Fitting a Minibinder to the Head-to-Tail Stopper

The surface that the binder covers on the head-to-tail stopper is largely helical, with exposed hydrophobic side chains set among acidic ones. The binder is an 80-residue miniprotein of strands and helices. All structures and outcomes here are computed predictions, and none is a measurement.

Target sequence: MSDQLTVVIYHNRSRDNFRGYQDDHRLVRVFDYQTKLRSPEAICEHAFMVFNAPEETLEIDDFLLAVGYRERELRSLSVGDVVVIGETAWACDRIGWKHVRLTAEQVTP

Starting binder: MPRKYIFTVERIEENGKVSYKKSATRNPNASLEEQRESTVLFLRAIIELGMDFTNVEEPLKFILERFGIDFDEVMREARQ

Predicted starting complex, target first:
């Protein structure tokens, strides 16, 4: 049995988040879960799929994640949001994901 | 907007290999008793088969509690 990685979802609360992540944007931790996926790209792409897809199209483990996410009244994972995998942070860009470094001033628990 | 689900464990036999698959179907017409019972049977099967449910436990709790079904009671019954 493989060890699992913790994935933490941060929503971008800055008014211009639609233009993409900026180092001065405000982030809020909204959700966390475990994954058996290993690569940052696979994890980020999976997160985007799960938190955007119609729940009926998902395998049950993903469906349950999506339902739990939606039942907390969270909006879909979007450009400007950040996925943290262990010690590394990845901002959702218009095309792909960008490695970023978060500061304590950006994050609200 | 209550959306109820029926959860199942499917046994799949393919090329002489047996595997088990967790499944869920939206069933808005299920009674609360039907949803509760199906969840008990689902969890009982998962426990007996040694399937991993760490990733599903918290989401199931959120779903059930939204419908007024106590997850701890369901889990206790599944372990009987």
């Amino acid at each position: 049995m493989s060890d699992q990685l913790t994935v933490v979802i941060y929503h971008n609360r800055s008014r211009d988040n639609f233009r993409g992540y900026q180092d001065d944007h405000r982030l809020v931790r909204v959700f966390d879960y475990q994954t058996k996926l290993r690569s940052p790209e696979a994890i980020c792409e999976h997160a985007f799929m799960v938190f955007n897809a119609p729940e009926e199209t998902l395998e049950i483990d993903d469906f349950l994640l999506a339902v739990g996410y939606r039942e907390r009244e969270l909006r879909s994972l979007s450009v400007g949001d950040v996925v943290v995998i262990g010690e590394t942070a990845w901002a959702c860009d218009r095309i792909g994901w960008k490695h970023v470094r978060l500061t304590a001033e950006q994050v609200t628990p | 907007m209550p959306r109820k689900y029926i959860f199942t464990v499917e046994r799949i036999e393919e090329n002489g290999k047996v595997s088990y698959k967790k499944s869920a179907t939206r069933n808005p017409n299920a009674s609360l008793e039907e949803q509760r019972e199906s969840t008990v049977l689902f969890l009982r099967a998962i426990i007996e088969l040694g399937m991993d449910f760490t990733n599903v436990e918290e989401p199931l709790k959120f779903i059930l509690e939204r419908f007024g079904i106590d997850f701890d009671e369901v889990m206790r019954e599944a372990r009987q």

At the outset, the binder's Phe7, Lys22, Ala24 and Phe42 gather around target Ile60, while Val56, Pro59, Leu60 and Ile63 of its second helix lie against target Leu64. Binder Lys22, Arg26, Asp52 and Arg66 form salt bridges with target Asp61, Glu55, Lys36 and Glu71, respectively. Each step mutates the working design, meaning the best binder so far.

The first step puts tyrosine in place of Phe7, tryptophan in place of Lys22 and valine in place of Ser23, and the modelled complex appears less stable than that of the working design. The variant has no reliable pose and is dropped. Adding a hydroxyl near target Ile60 and Leu64 may be costly, as may removing the charge paired with target Asp61.

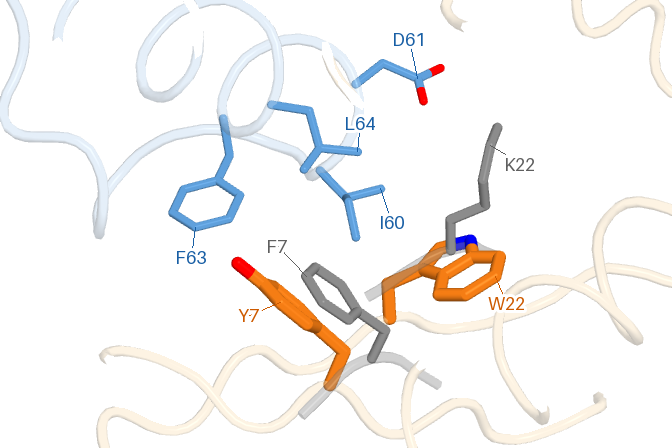
Tyr7 and Trp22 are overlaid on the earlier pose by target Ile60, Asp61 and Leu64, with old side chains gray, new ones orange and target residues blue. Only one of the repeated predictions is pictured each time, with dashes for its possible hydrogen bonds; some don't hold up in repeat predictions, and the text doesn't count them.

Isoleucine in place of Lys22, with alanine in place of Arg66, seems to hurt predicted binding. No trustworthy structure emerges, but neither replacement can pair with target Asp61 or Glu71, so lost salt bridges are a plausible cause. Both original residues stay.

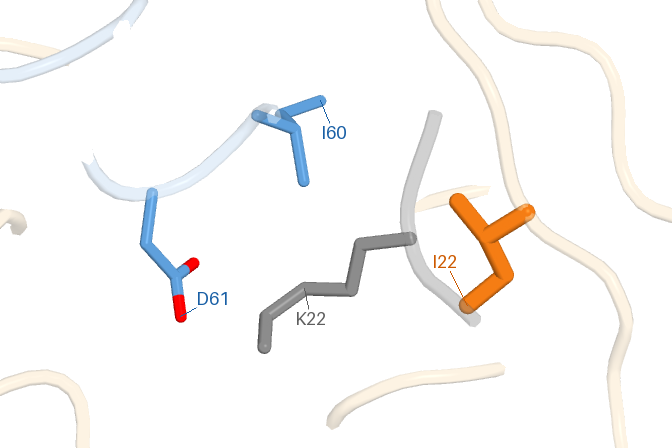
Isoleucine in place of Lys22 is overlaid on the earlier pose beside target Ile60 and Asp61.

When glutamine takes the place of Lys21, alanine of Val56 and aspartate of Glu58, the complex is predicted to be weaker. Its geometry is uncertain, and the variant is discarded. Of the original three, only Val56 sits firmly against the target, at Asp61 and Leu64, and alanine may be too small to fill that space.

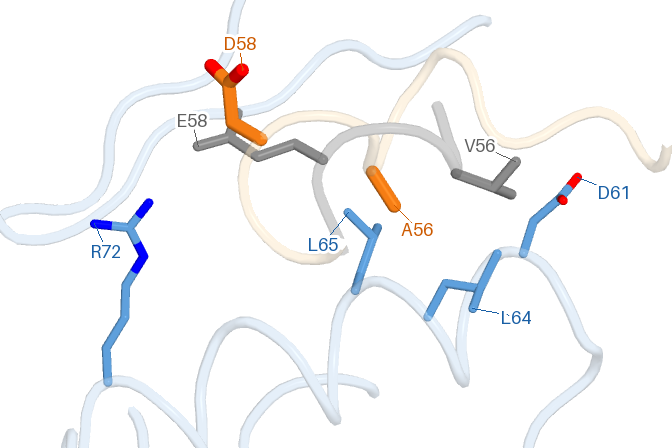
Ala56 and Asp58 appear with target Asp61, Leu64 and Arg72.

Leucine in place of Lys21, alanine in place of Lys22, glycine in place of Leu60 and leucine in place of Phe62 together disfavor predicted binding. The model cannot place this variant, and it is set aside. It gives up a charge facing target Asp61 and a side chain covering target Leu64, either of which could matter.

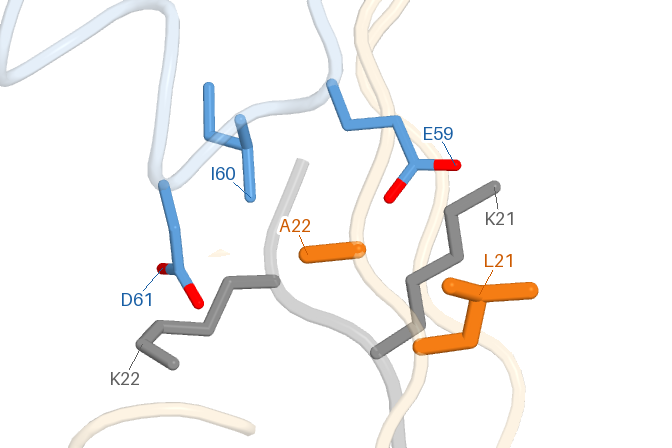
Ala22 and Leu21 appear with target Glu59, Ile60 and Asp61.

The binder with glycine in place of Pro59 is predicted to outbind the working design. Proline rests on target Leu64, whereas glycine only grazes Leu64, Val67 and Gly68. Removing the rigid ring may let the second helix settle differently. Binder Arg3 gains a salt bridge to target Glu56, and binder Asn55 a hydrogen bond to the backbone of target Gln34, although the bridges from binder Arg26 and Asp52 lapse. Gly59 is carried forward.

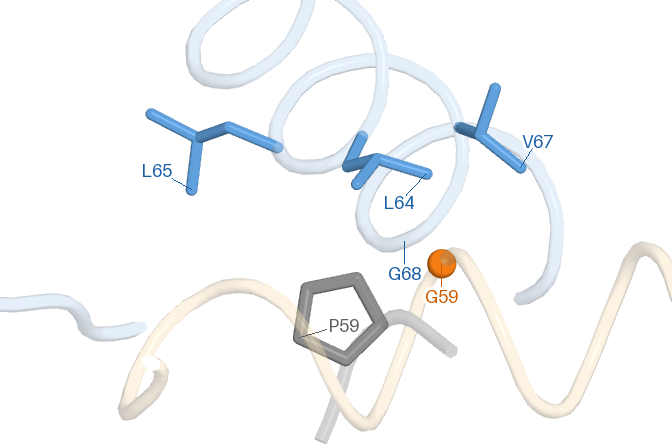
Glycine in place of Pro59 is shown with target Leu64, Val67 and Gly68.

Carrying valine in place of Glu13 and isoleucine in place of Val56, the modelled complex appears more stable. Position 13 has no lasting target contact, but the larger Ile56 touches target Asp61 as well as Leu64, suggesting a fuller fit. Binder Phe7 also regains target Leu64, and binder Arg66 its bridge to Glu71. Both mutations are kept, though their contributions cannot be separated.

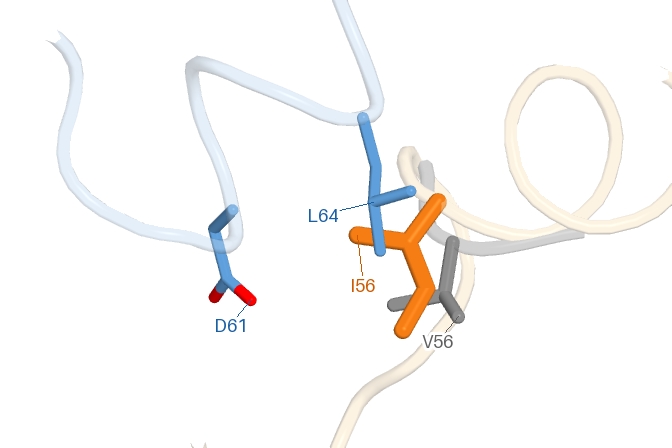
Isoleucine in place of Val56 is shown with target Asp61 and Leu64.

Methionine in place of Lys22, lysine in place of Asn27 and isoleucine in place of Phe67 seem to hurt predicted binding badly. The variant, with no dependable pose, is dropped. Methionine cannot keep the salt bridge to target Asp61, while the other mutations, outside the interface, might disturb the binder's fold.

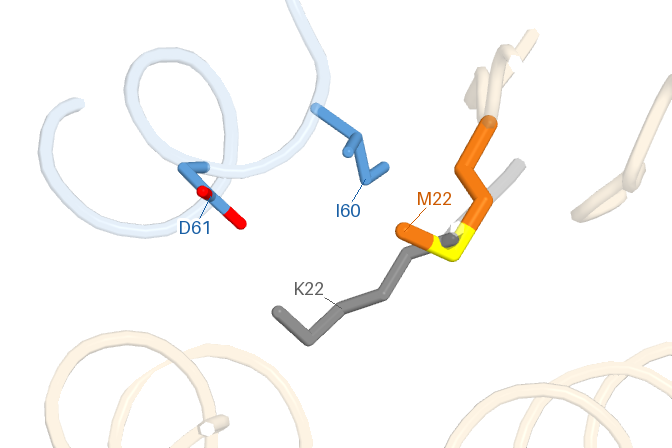
Methionine in place of Lys22 appears with target Ile60 and Asp61.

When methionine in place of Lys22 comes instead with histidine in place of Arg66 and tyrosine in place of Phe71, the computed complex is far weaker. Its arrangement is unresolved, but target Asp61 and Glu71 probably both lose their charged partners. The working design stands.

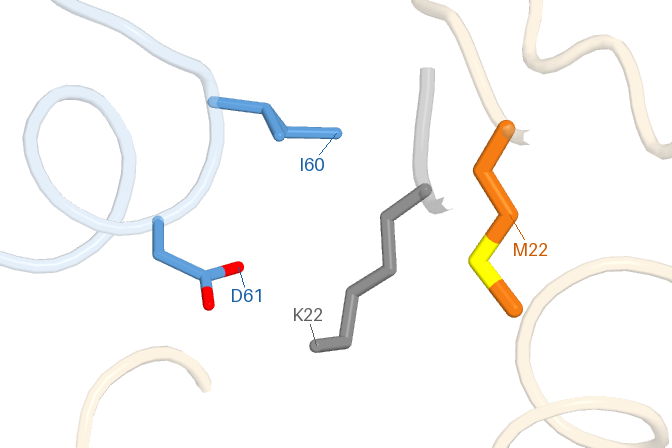
Met22 is overlaid on the earlier pose near target Ile60 and Asp61.

Within the binding region, asparagine in place of Asp52, tyrosine in place of Phe62 and lysine in place of Arg66 strongly disfavor predicted binding. Phe62 and Arg66 both meet target Glu71, so even conservative changes may upset the fit there, though no reliable structure confirms it. None is retained.

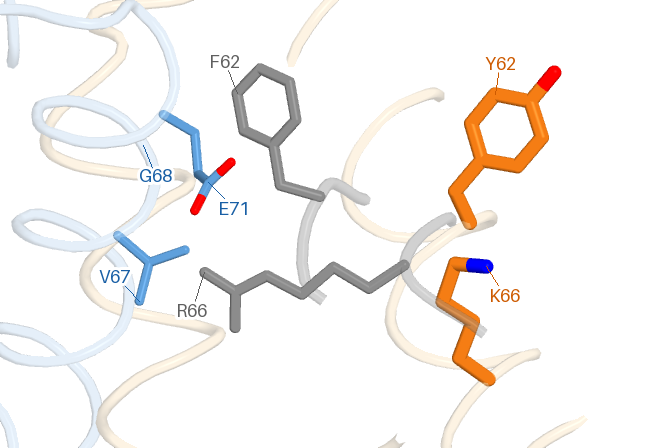
Tyr62 and Lys66 are overlaid on the earlier pose by target Val67, Gly68 and Glu71.

The binder with valine in place of Ile56 and proline in place of Gly59 is predicted to fall far short of the working design. This double reversal yields no clear pose and is rejected, which suggests that isoleucine and glycine together suit the surface around target Leu64.

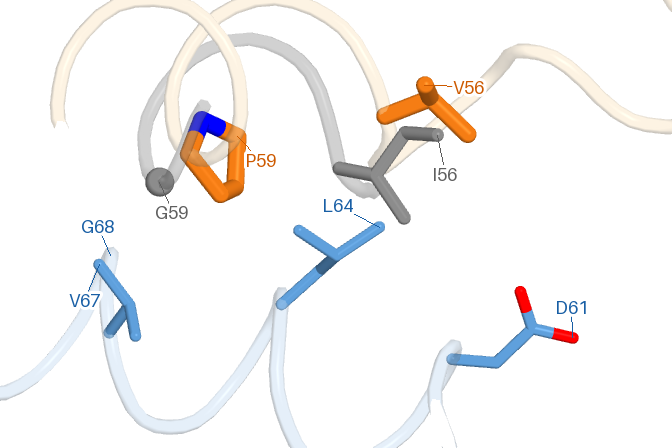
Pro59 and Val56 appear with target Asp61, Leu64, Val67 and Gly68.

With lysine in place of Thr25 and arginine in place of Lys61, the modelled complex appears more stable. Neither position steadily touches the target before or after, and the only new encounter brings binder Asp52 near the like charge of target Asp61. The contacts do not explain the gain, but both mutations are kept.

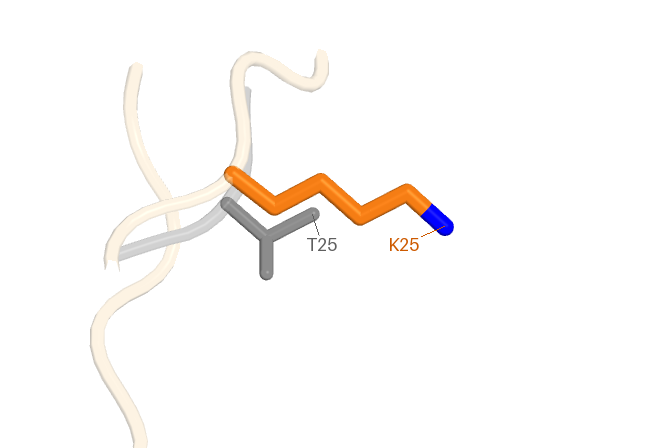
Lysine in place of Thr25 is shown with no target residue near enough to draw.

Tryptophan in place of Asp52, with serine in place of Thr54, seems to harm predicted binding severely. Although this removes the negative charge near target Asp61, the variant finds no definite pose and is discarded. The loop may not accommodate a bulky ring, or may miss threonine's contact with target Gln34.

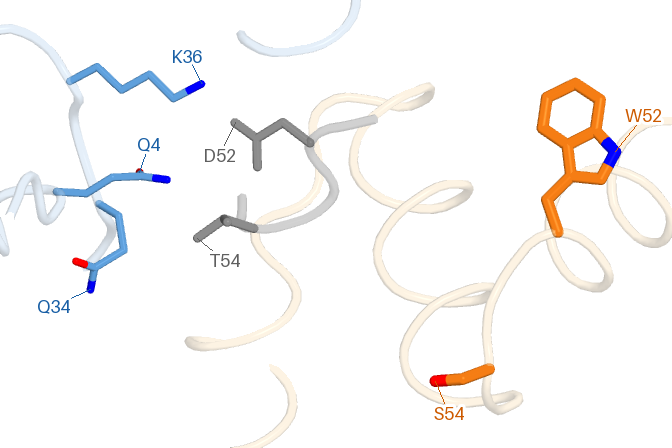
Trp52 and Ser54 are overlaid on the earlier pose by target Gln4, Gln34 and Lys36.

When lysine alone is introduced in place of Met51, the predicted complex is much weaker. Methionine has no steady target contact and the variant cannot be placed, so contacts offer no explanation. Perhaps this loop tolerates a charge poorly in its present surroundings. The working design is unchanged.

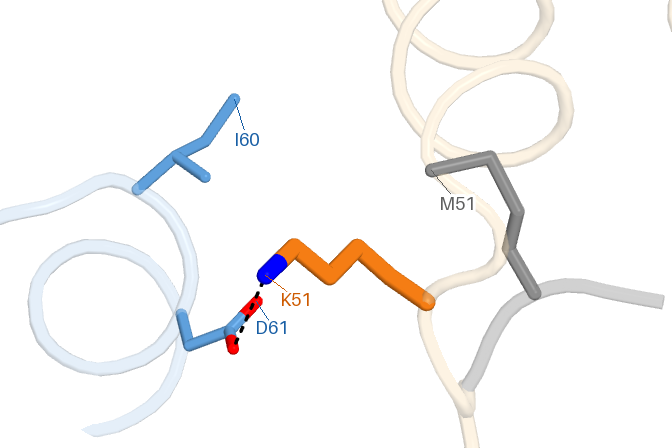
Lysine in place of Met51 appears with target Ile60 and Asp61.

Lysine in place of Arg3, phenylalanine in place of Glu58, arginine in place of Gly59 and alanine in place of Ile63 greatly disfavor computed binding. With no credible pose, the causes are conjectural. Phenylalanine cannot bridge to target Arg72, alanine offers little cover for target Phe63 and Val67, and arginine may crowd the target helix. All four are dropped.

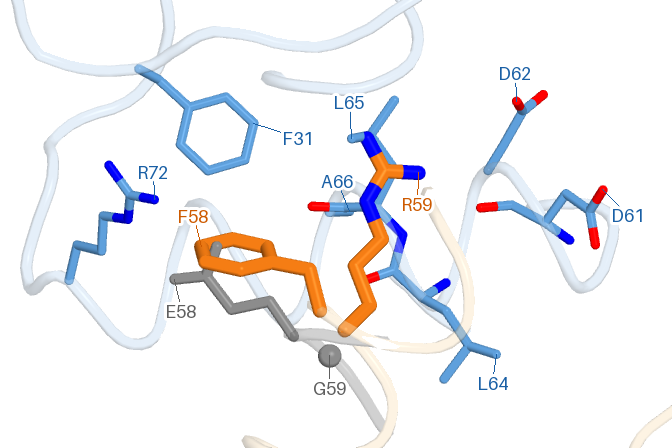
Arg59 and Phe58 are overlaid on the earlier pose by target Leu64, Leu65 and Arg72.

The binder with valine in place of Leu32, leucine in place of Phe42, methionine in place of Ile46 and lysine in place of Met51 is predicted to outbind the working design. Val32 stays clear of the target, Leu42 maintains contact with target Ile60, and Met46 newly reaches it. Lys51 now forms the salt bridge to target Asp61, which binder Lys22 relinquishes. Since Lys51 fares badly alone, repacking of the first helix may be what accommodates it. All four are adopted.

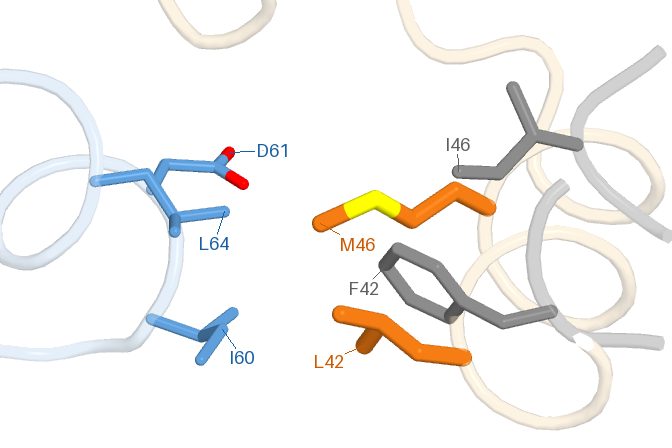
Leu42 and Met46 appear with target Ile60, Asp61 and Leu64.

Carrying methionine in place of Lys22, isoleucine in place of Val40 and alanine in place of Leu41, the modelled complex appears more stable. Positions 40 and 41 lie outside the interface, and Met22, like the lysine, rests on target Ile60. With binder Lys51 serving target Asp61, position 22 can apparently now do without its charge. Binder Tyr5 gains contact with target Glu55, while binder Leu42 leaves target Ile60. The three mutations are kept as a group.

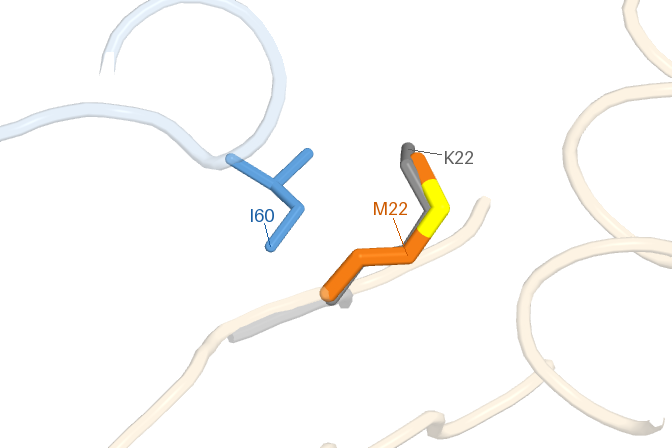
Methionine in place of Lys22 is shown beside target Ile60.

Valine in place of Asn55 seems to hurt predicted binding greatly. Valine still touches target Gln34, but its side chain cannot hydrogen-bond to that residue's backbone, and binder Glu58 slips away from target Gly68. The hydrogen bond probably anchors the loop leading into the second helix. Asn55 stays.

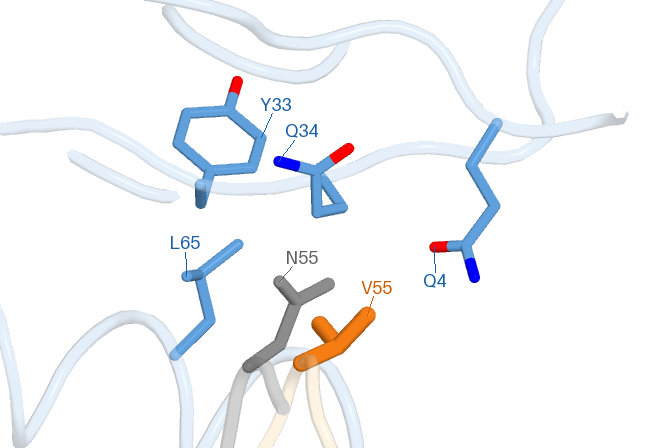
Valine in place of Asn55 appears with target Gln4, Tyr33, Gln34 and Leu65.

The best design overall carries Val13, Met22, Lys25, Val32, Ile40, Ala41, Leu42, Met46, Lys51, Ile56, Gly59 and Arg61. Its interface is modelled with confidence, and it is predicted to bind far better than the starting binder.

Final binder: MPRKYIFTVERIVENGKVSYKMSAKRNPNASVEEQRESTIALLRAMIELGKDFTNIEEGLRFILERFGIDFDEVMREARQ

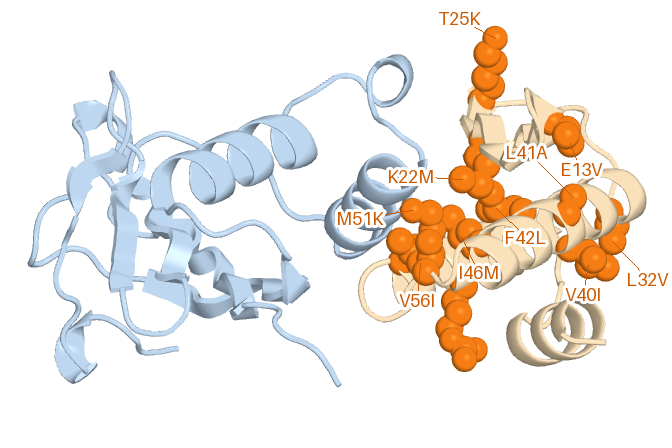
The whole final complex shows the target in pale blue and the binder in pale orange, with side chains that differ from the start as orange spheres.

Against this target, the predictions favor hydrophobic cover for the exposed helix. Binder Phe7, Met22 and Met46 meet target Ile60, binder Phe7, Ile56 and Leu60 meet Leu64, and binder Tyr5, Ala24 and Ile63 meet Phe63, with Ile63 also reaching Val67. At binder position 59, glycine is preferred to proline.

Around that center, they favor positive partners for the target's acids, with binder Arg26 at Glu55, Lys51 at Asp61 and Arg66 at Glu71. Binder Glu58 pairs with target Arg72, and binder Tyr5, Asp52 and Asn55 supply hydrogen bonds to target Glu55, Gln4 and the Gln34 backbone. The predictions argue against leaving target Asp61 without a lysine partner, against losing the Asn55 hydrogen bond and, less certainly, against shrinking binder positions 56, 60 and 63. They also favor judging each mutation in context, since the same side chain can appear in either a weaker or a stronger modelled complex, depending on the residues around it.